# A nanobody against a Nudix hydrolase domain-containing protein from Planctomycetota

Target sequence: MASSENTAIQQAAAIPYRYREREPEFCMITSIRQGTWGFPKGIIDPGETAEETALKEAEEEAGLHGRIAGDLLGRYEYCKWGAVLAVKVYLMQVTAADDDWQEADLRKRRWFRAEEALAAIDRSELRELLAAARQRIESQSG

Starting design, a nanobody (both chains are numbered sequentially, not by an antibody scheme): QVQLQESGGGLVQAGGSLRLSCAASGSISRIKVMGWYRQAPGKQREFVAISIFDYINYAGSVKGRFTISRDNAKNTVYLQMNSLEPEDTAVYYCNVHRLELSYWGQGTQVTVSA

Predicted starting complex, target first:
């Protein structure tokens, strides 16, 4: 009763970035089923924080290591399995990328300039979050 | 790949109970999402129940009568069906998700007689 009608399934996602030529690049991965570009995301396991999940999924799905940059960037919801899934989204500054990682054979990984990333995203809420990520990165001017 | 084997279906009188089992085998690590769907003759396959860790959800028509549970050590999901009604007659399918991919069993027939 309470688990389905009053509680959303909690997920966390990472928007991974790095600097190249003093410009931000964002790392995107393809979904396994449809091959569409998006960001690492997963269900928050019992005992994990949303931040820990975002970093774990970035490592597992995209082979990326780094740190969460700042507070929660934002959130969005969608429906699946007859339930609402609530996604907490964090900006992640990448410090290393593995050449071989857990899901390397299942997903493509590519670095996108900001405008390319915006063009690859279908979901308007995620495009807004990417715009927020760009603003946060610019304010960090490093 | 994931392979699924359902069992426990059969014929039962209205008001009776059945317990379905679905064992997953093959590449089964990291299966978090397991569930049950059903398809009556001439109808679309419909959601029955799903389990994601402690999160459990049911279709409204079975809530209070059906209980999903799982044994993670055996990679098996169960559906306890109580107070069965003739409208519950259907082929019941196990469904799991692994790495965004959806896997289905071949189904088990449940027939509830008046």
């Amino acid at each position: 009763m309470a688990s389905s009608e009053n509680t959303a399934i909690q997920q966390a996602a990472a928007i991974p970035y790095r600097y190249r030529e003093r410009e931000p690049e964002f790392c995107m991965i393809t979904s396994i089923r449809q091959g569409t570009w998006g960001f690492p995301k997963g269900i928050i396991d019992p005992g994990e924080t949303a931040e820990e999940t975002a970093l774990k999924e970035a490592e597992e799905e995209a082979g990326l290591h780094g740190r969460i940059a700042g507070d929660l960037l934002g959130r969005y919801e969608y429906c699946k399995w007859g339930a609402v899934l609530a996604v907490k989204v964090y900006l992640m500054q990448v410090t290393a990328a593995d050449d071989d990682w857990q899901e390397a054979d299942l997903r493509k990984r590519r670095w996108f300039r900001a405008e390319e990333a915006l063009a690859a995203i279908d979901r308007s809420e995620l495009r807004e979050l990417l715009a927020a990520a760009r603003q946060r990165i610019e304010s960090q001017s490093g | 790949q994931v392979q699924l084997q359902e069992s426990g279906g059969g014929l039962v009188q209205a008001g009776g109970s059945l317990r379905l089992s679905c064992a997953a085998s093959g590449s089964i690590s990291r299966i978090k999402v397991m569930g049950w769907y059903r398809q009556a003759p001439g109808k679309q396959r419909e959601f029955v129940a799903i389990s994601i860790f402690d999160y459990i959800n049911y279709a409204g028509s079975v809530k209070g009568r059906f209980t999903i549970s799982r044994d993670n050590a055996k990679n098996t999901v169960y559906l306890q069906m109580n107070s069965l009604e003739p409208e519950d007659t259907a082929v019941y399918y196990c469904n799991v998700h692994r790495l965004e991919l959806s896997y289905w069993g071949q189904g088990t027939q449940v027939t509830v007689s008046a």

Structures and outcomes alike were computed, not measured: each effect reported here rests on how well a structure prediction model rated the interface.

## The I9 and A83 surface, and I32

The first design carried Y55F + L101G. In the starting design, binder Y55, in CDR2, packed against target I9 and A83, while binder L101, in CDR3, rested on target I32. The two changes therefore touched separate parts of the interface, one trimming a hydroxyl from an aromatic ring and the other removing a whole side chain.

For this binder, Y55F + L101G was predicted to hinder binding, so the starting design remained the parent. The model gave no placement of the variant firm enough to read new contacts from. Glycine has no side chain to cover I32, which may account for the loss, but the pair was not separated here.

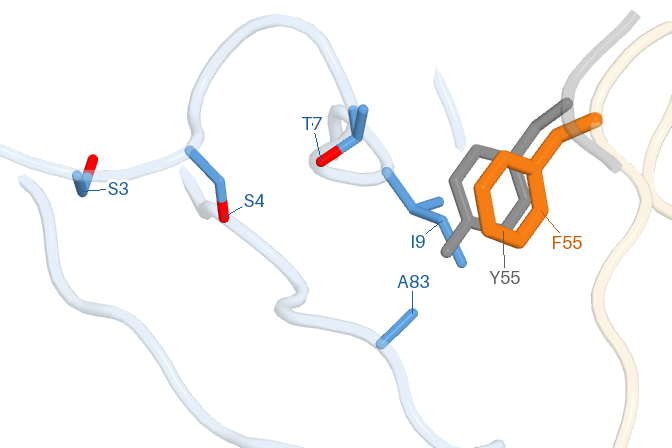
Close-up of Y55F, with the old side chain in gray, the new one in orange and the target's residues, including I9 and A83, in blue. Dashes in these pictures mark polar contacts in a single prediction; only those that persist from model to model count as bonds in the text.

## The acidic patch and neighboring I32

The next design combined K32H + L99K. Binder K32, in CDR1, formed a salt bridge with target D45 but also sat close to target K56, a like charge. Binder L99, in CDR3, packed on target L106, near a group of glutamates on the target.

It would seem, going by the prediction, that K32H + L99K left affinity for the target higher, and this design became the parent. H32 hydrogen-bonded to D45 and packed on target I43. K99 formed salt bridges with target E57, E60, E61 and E103. The whole pose shifted as well: binder R30 gave up its salt bridge with E103 and took up new ones with D45 and E57, though it now lay near K56. A positive side chain among four acidic ones is a likely source of the gain, but the two changes came together and neither can claim it alone.

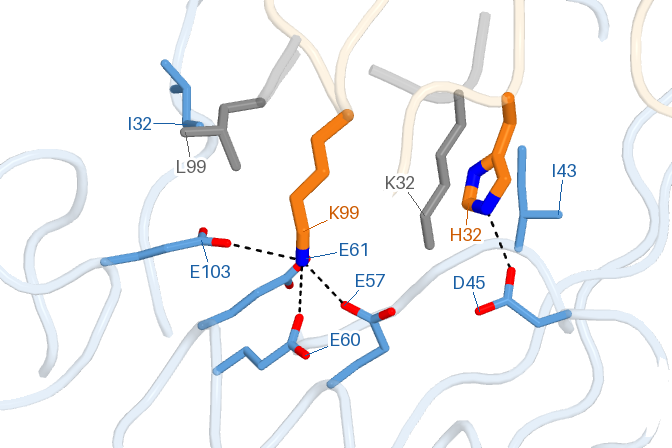
Close-up of K32H and L99K, with target residues I43, D45, E57, E60, E61 and E103 among those drawn.

R98G + E100L followed, both in CDR3. In the parent, binder R98 made only slight contact with target Q102. Binder E100 did more: it hydrogen-bonded to the backbone of target I32, packed on that same residue, and formed a salt bridge with target R107.

Regarding the target, the R98G + E100L variant was predicted to be a much worse binder than the parent, which was kept. Its placement was too uncertain to give new contacts. Leucine is uncharged and cannot form a salt bridge with R107, which probably contributed, although the change at R98 was never separated from it in this design.

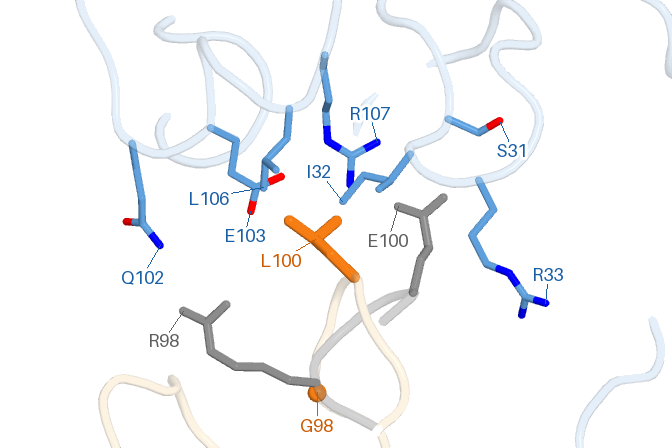
Close-up of R98G and E100L, laid onto the pose of the earlier design, with target residues I32, Q102 and R107 among those drawn.

R30H was a single change in CDR1. Binder R30 formed salt bridges with target D45, E57 and E60, while lying close to the like-charged K56.

For this binder, R30H was predicted to hinder binding severely, and the parent stayed as it was. No reliable placement came out for H30. Histidine is mostly uncharged at neutral pH, so a weaker attraction to the three acidic residues is a reasonable inference.

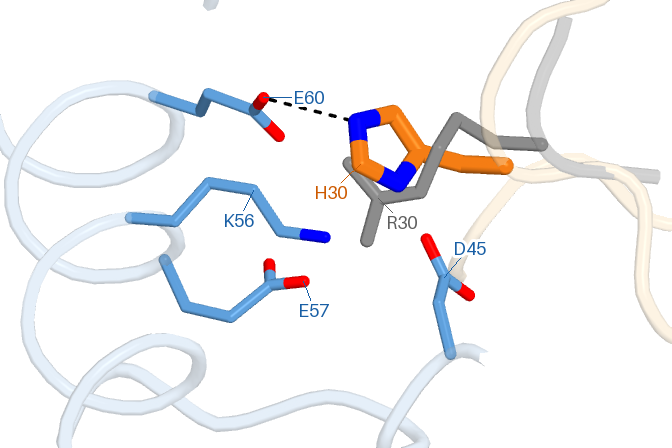
Close-up of R30H, with target residues D45, K56, E57 and E60 drawn.

H32Y + F53G changed two neighboring parts of the binder surface. H32, in CDR1, packed on target I43 and hydrogen-bonded to D45. F53, in CDR2, packed on target I43 and P46.

It would seem from the model that H32Y + F53G left affinity lower, and the parent was not replaced. The new side chains could not be placed with confidence. Glycine offers no side chain to cover I43 and P46, a plausible cost, but how much of the loss belongs to Y32 is unknown.

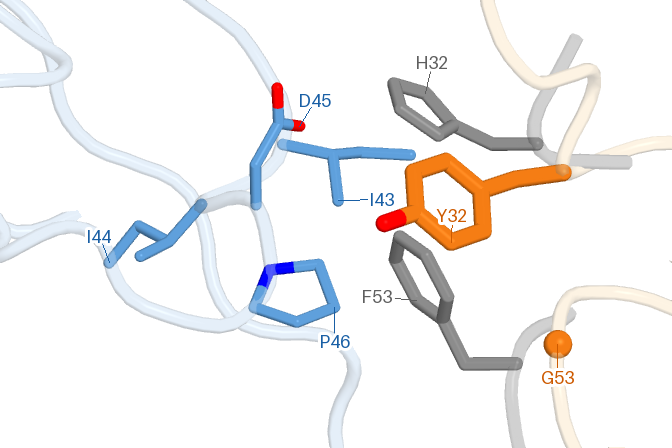
Close-up of H32Y and F53G, with target residues I43, D45 and P46 among those drawn.

R30D + L101F returned to R30, with its salt bridges to target D45, E57 and E60, and to L101, which packed on target I32. One change reversed a charge; the other exchanged an aliphatic side chain for a larger aromatic one.

Regarding the target, the R30D + L101F variant was predicted to be a far worse binder than the parent, which was carried on unchanged. Again no dependable contacts could be read. An aspartate facing other acidic residues should be repelled where arginine was attracted, and this fits the result for R30H. The part played by F101 remains open.

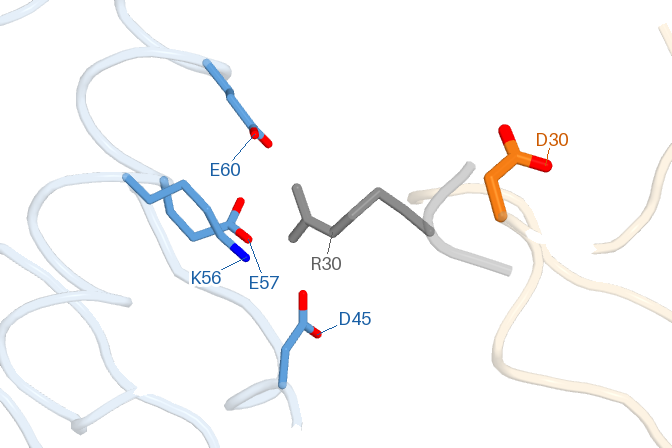
Close-up of R30D, with target residues D45, K56, E57 and E60 drawn.

## The G82 and A83 edge

D54L changed a CDR2 residue that had no steady contact with the target in the parent. It replaced a negatively charged side chain with a nonpolar one.

For this binder, D54L was predicted to be binding-neutral, and the parent was retained. L54 had no steady contact either, although neighboring Y55 now packed on target N6. A residue that does not reach the target has little direct contact to lose, which is consistent with the small effect.

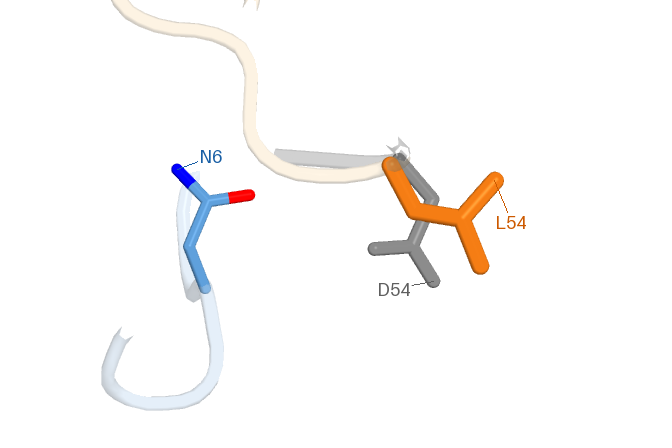
Close-up of D54L, with target residue N6 drawn.

Y55L came next, in the same loop. After the earlier shift in pose, the side chain of binder Y55 hydrogen-bonded to the backbone of target G82 and packed on target A83.

It would seem, as modelled, that Y55L left affinity for the target lower, and the parent held its place. L55 had no confident placement. Leucine has neither the aromatic ring nor the hydroxyl of tyrosine; this change removed both at once, so it could not show which one mattered.

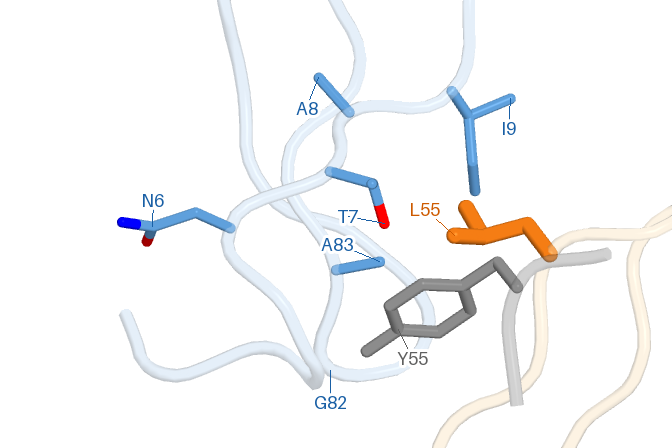
Close-up of Y55L, with target residues N6, I9, G82 and A83 among those drawn.

Y55F was then tried alone on this parent. It kept the ring of Y55 and removed only the hydroxyl, and with it the hydrogen bond to the backbone of G82.

Regarding the target, the Y55F variant was predicted to be a better binder than the parent, and it became the new one. F55 packed on both G82 and A83, and K99 also gained packing on target E61. Together with Y55L, this suggests that the aromatic ring is the useful part here and the hydroxyl is dispensable. The same change had appeared beside L101G in the first design, but on a different parent and in a different pose, so the two results are not directly comparable.

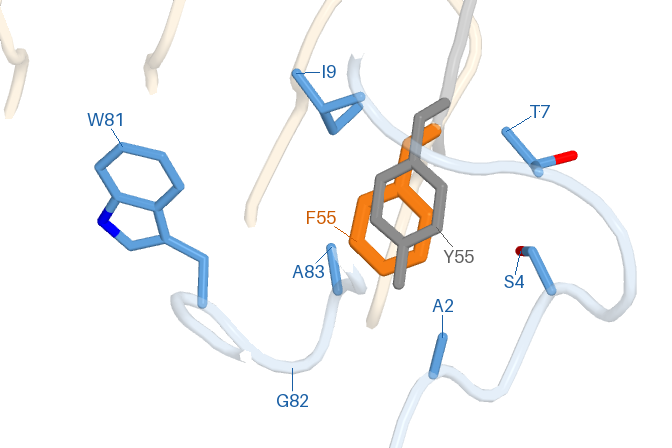
Close-up of Y55F on the later parent, with target residues I9, W81, G82 and A83 among those drawn.

## Around W81 and the glutamates

N57S + K99Y paired a CDR2 change with a CDR3 change. Binder N57 made only slight contact with target W81 and G82. Binder K99 held salt bridges with target E57, E60, E61 and E103, and packed on E61.

For this binder, N57S + K99Y was predicted to hinder binding strongly, so F55 and the rest of the parent were kept. The variant had no trustworthy pose. Tyrosine lacks lysine's positive charge and cannot replace those salt bridges, which is a likely reason for much of the loss, though S57 was not tested by itself.

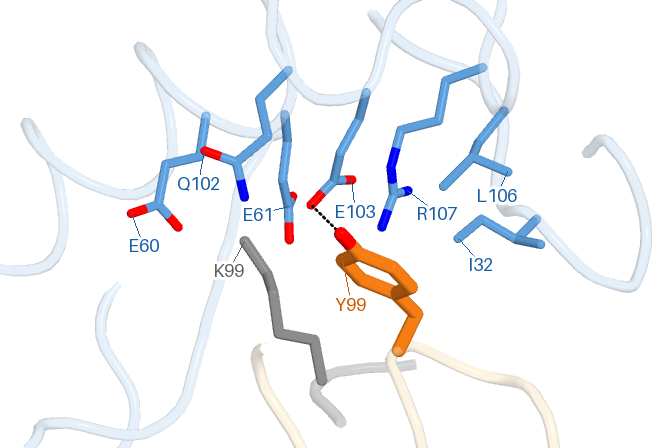
Close-up of K99Y, with target residues E60, E61 and E103 among those drawn.

H97V altered a CDR3 residue whose ring packed on target W81. Valine is smaller and has no ring.

It would seem, on the model's evidence, that H97V left affinity far lower, and the parent was unchanged. V97 still packed on W81, but F55 no longer packed on G82, nor K99 on E61. The reduced size and lost aromaticity probably made for a poorer partner to the tryptophan.

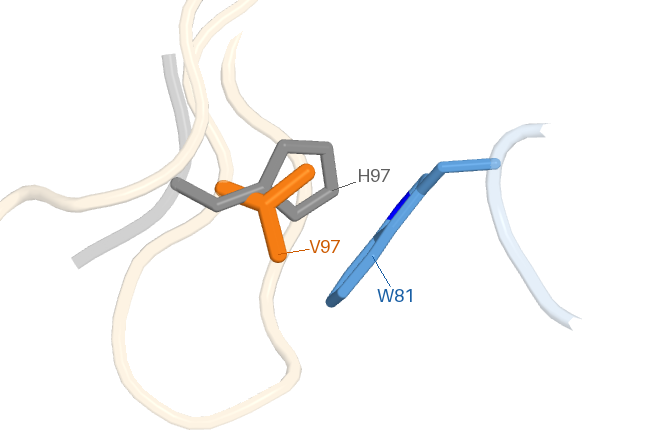
Close-up of H97V, with target residue W81 drawn.

R98T was the next change in CDR3. Binder R98 was at the margin of the interface, just reaching target Q102.

Regarding the target, the R98T variant was predicted to be a worse binder than the parent, which stayed in use. T98 had no steady contact with the target, and the packing of F55 on G82 and of K99 on E61 was lost again. The slight contact with Q102 seems too little to explain the result, and the cause is unclear.

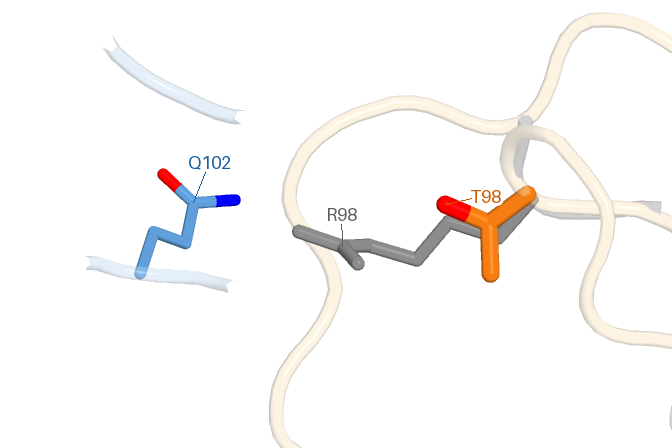
Close-up of R98T, with target residue Q102 drawn.

H97W revisited position 97, where the parent's histidine packed on target W81. This time the replacement was a larger aromatic side chain.

For this binder, H97W was predicted to help binding, and it was carried forward as the parent. W97 packed on target K80 as well as W81. Its greater aromatic surface is the likely advantage, in keeping with the poor showing of valine at the same position.

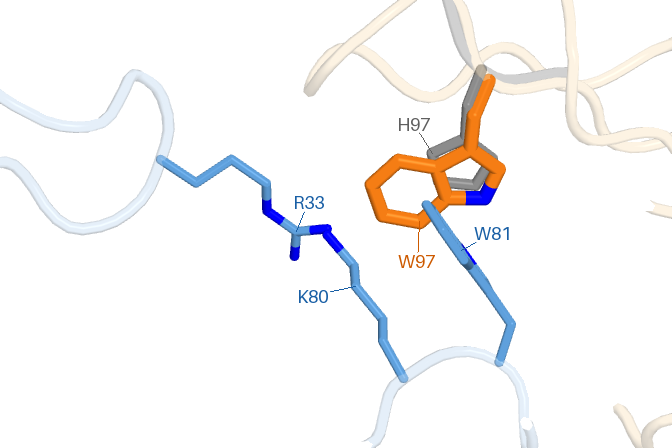
Close-up of H97W, with target residues R33, K80 and W81 drawn.

## The I9 and I43 surface, and its surroundings

I52V + I56L changed two aliphatic residues in CDR2. Binder I52 packed on target I9 and W81, whereas binder I56 had no steady contact with the target.

It would seem from the prediction that I52V + I56L left affinity lower, and the parent was kept. V52 packed on I9 and I43 but no longer on W81, and L56 still made no steady contact. Elsewhere, F53 gained packing on D45 and N57 gained a hydrogen bond to the backbone of G82, while R30 lost its salt bridge with D45, F55 its packing on G82, and K99 its packing on E61. Valine's smaller size may explain the lost contact with W81, but the effects of the two changes cannot be divided.

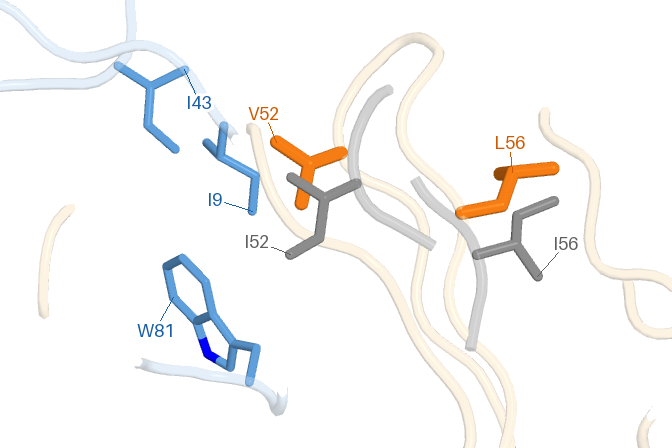
Close-up of I52V and I56L, with target residues I9, I43 and W81 drawn.

H32Q + L101I paired a CDR1 change with a CDR3 change. Binder H32 packed on target I43 and hydrogen-bonded to D45, and binder L101 packed on target I32.

Regarding the target, the H32Q + L101I variant was predicted to be about as good a binder as the parent, which was not replaced. Q32 kept both the packing on I43 and the hydrogen bond to D45, and I101 still packed on I32. F53 gained packing on D45 while F55 lost its packing on G82. Both replacements resemble the originals in polarity, which fits the lack of a clear effect.

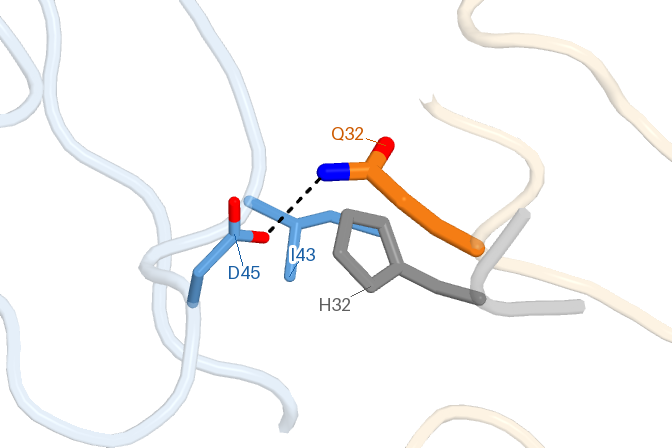
Close-up of H32Q, with target residues I43 and D45 drawn.

## The overall best design

The best design was the one that introduced H97W. It differed from the start by K32H, L99K, Y55F and H97W, and was predicted to be a far better binder than the starting design. The model was moderately confident in its interface.

Best design: QVQLQESGGGLVQAGGSLRLSCAASGSISRIHVMGWYRQAPGKQREFVAISIFDFINYAGSVKGRFTISRDNAKNTVYLQMNSLEPEDTAVYYCNVWRKELSYWGQGTQVTVSA

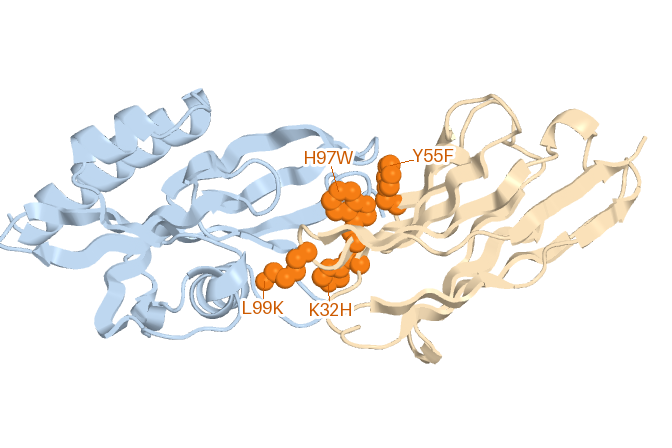
The whole final complex, with the target in pale blue, the binder in pale orange and the side chains that differ from the start as orange spheres.

## What this target wants from a binder

The predictions favored positive charge against the target's acidic patch. R30 faced D45, E57 and E60, and both replacements tried there, one of them alongside L101F, fared far worse. K99 met E57, E60, E61 and E103; it arrived together with K32H and was lost together with N57S, so its share is probable, not proven. Acidic or uncharged side chains at these two positions are best avoided.

Around W81, a large aromatic side chain was favored at position 97, with tryptophan ahead of histidine and valine far behind. At position 55, phenylalanine suited G82 and A83 better than tyrosine or leucine did in the shifted pose. I52 is best left alone, though valine was tried there only alongside I56L. V33 and I50 also packed on W81 but were never varied.

Position 32 appeared to suit a polar side chain able to hydrogen-bond to D45 and pack on I43, as both histidine and glutamine did. At position 101, leucine or isoleucine covered I32; glycine and phenylalanine appeared only in pairs that fared worse. E100, which met I32 and R107, is worth keeping, as is F53 against I43 and P46, although each was changed only alongside another residue. R98 also seemed worth keeping, for reasons the contacts do not show. Position 54 had no steady contact and tolerated leucine, so it offers more freedom.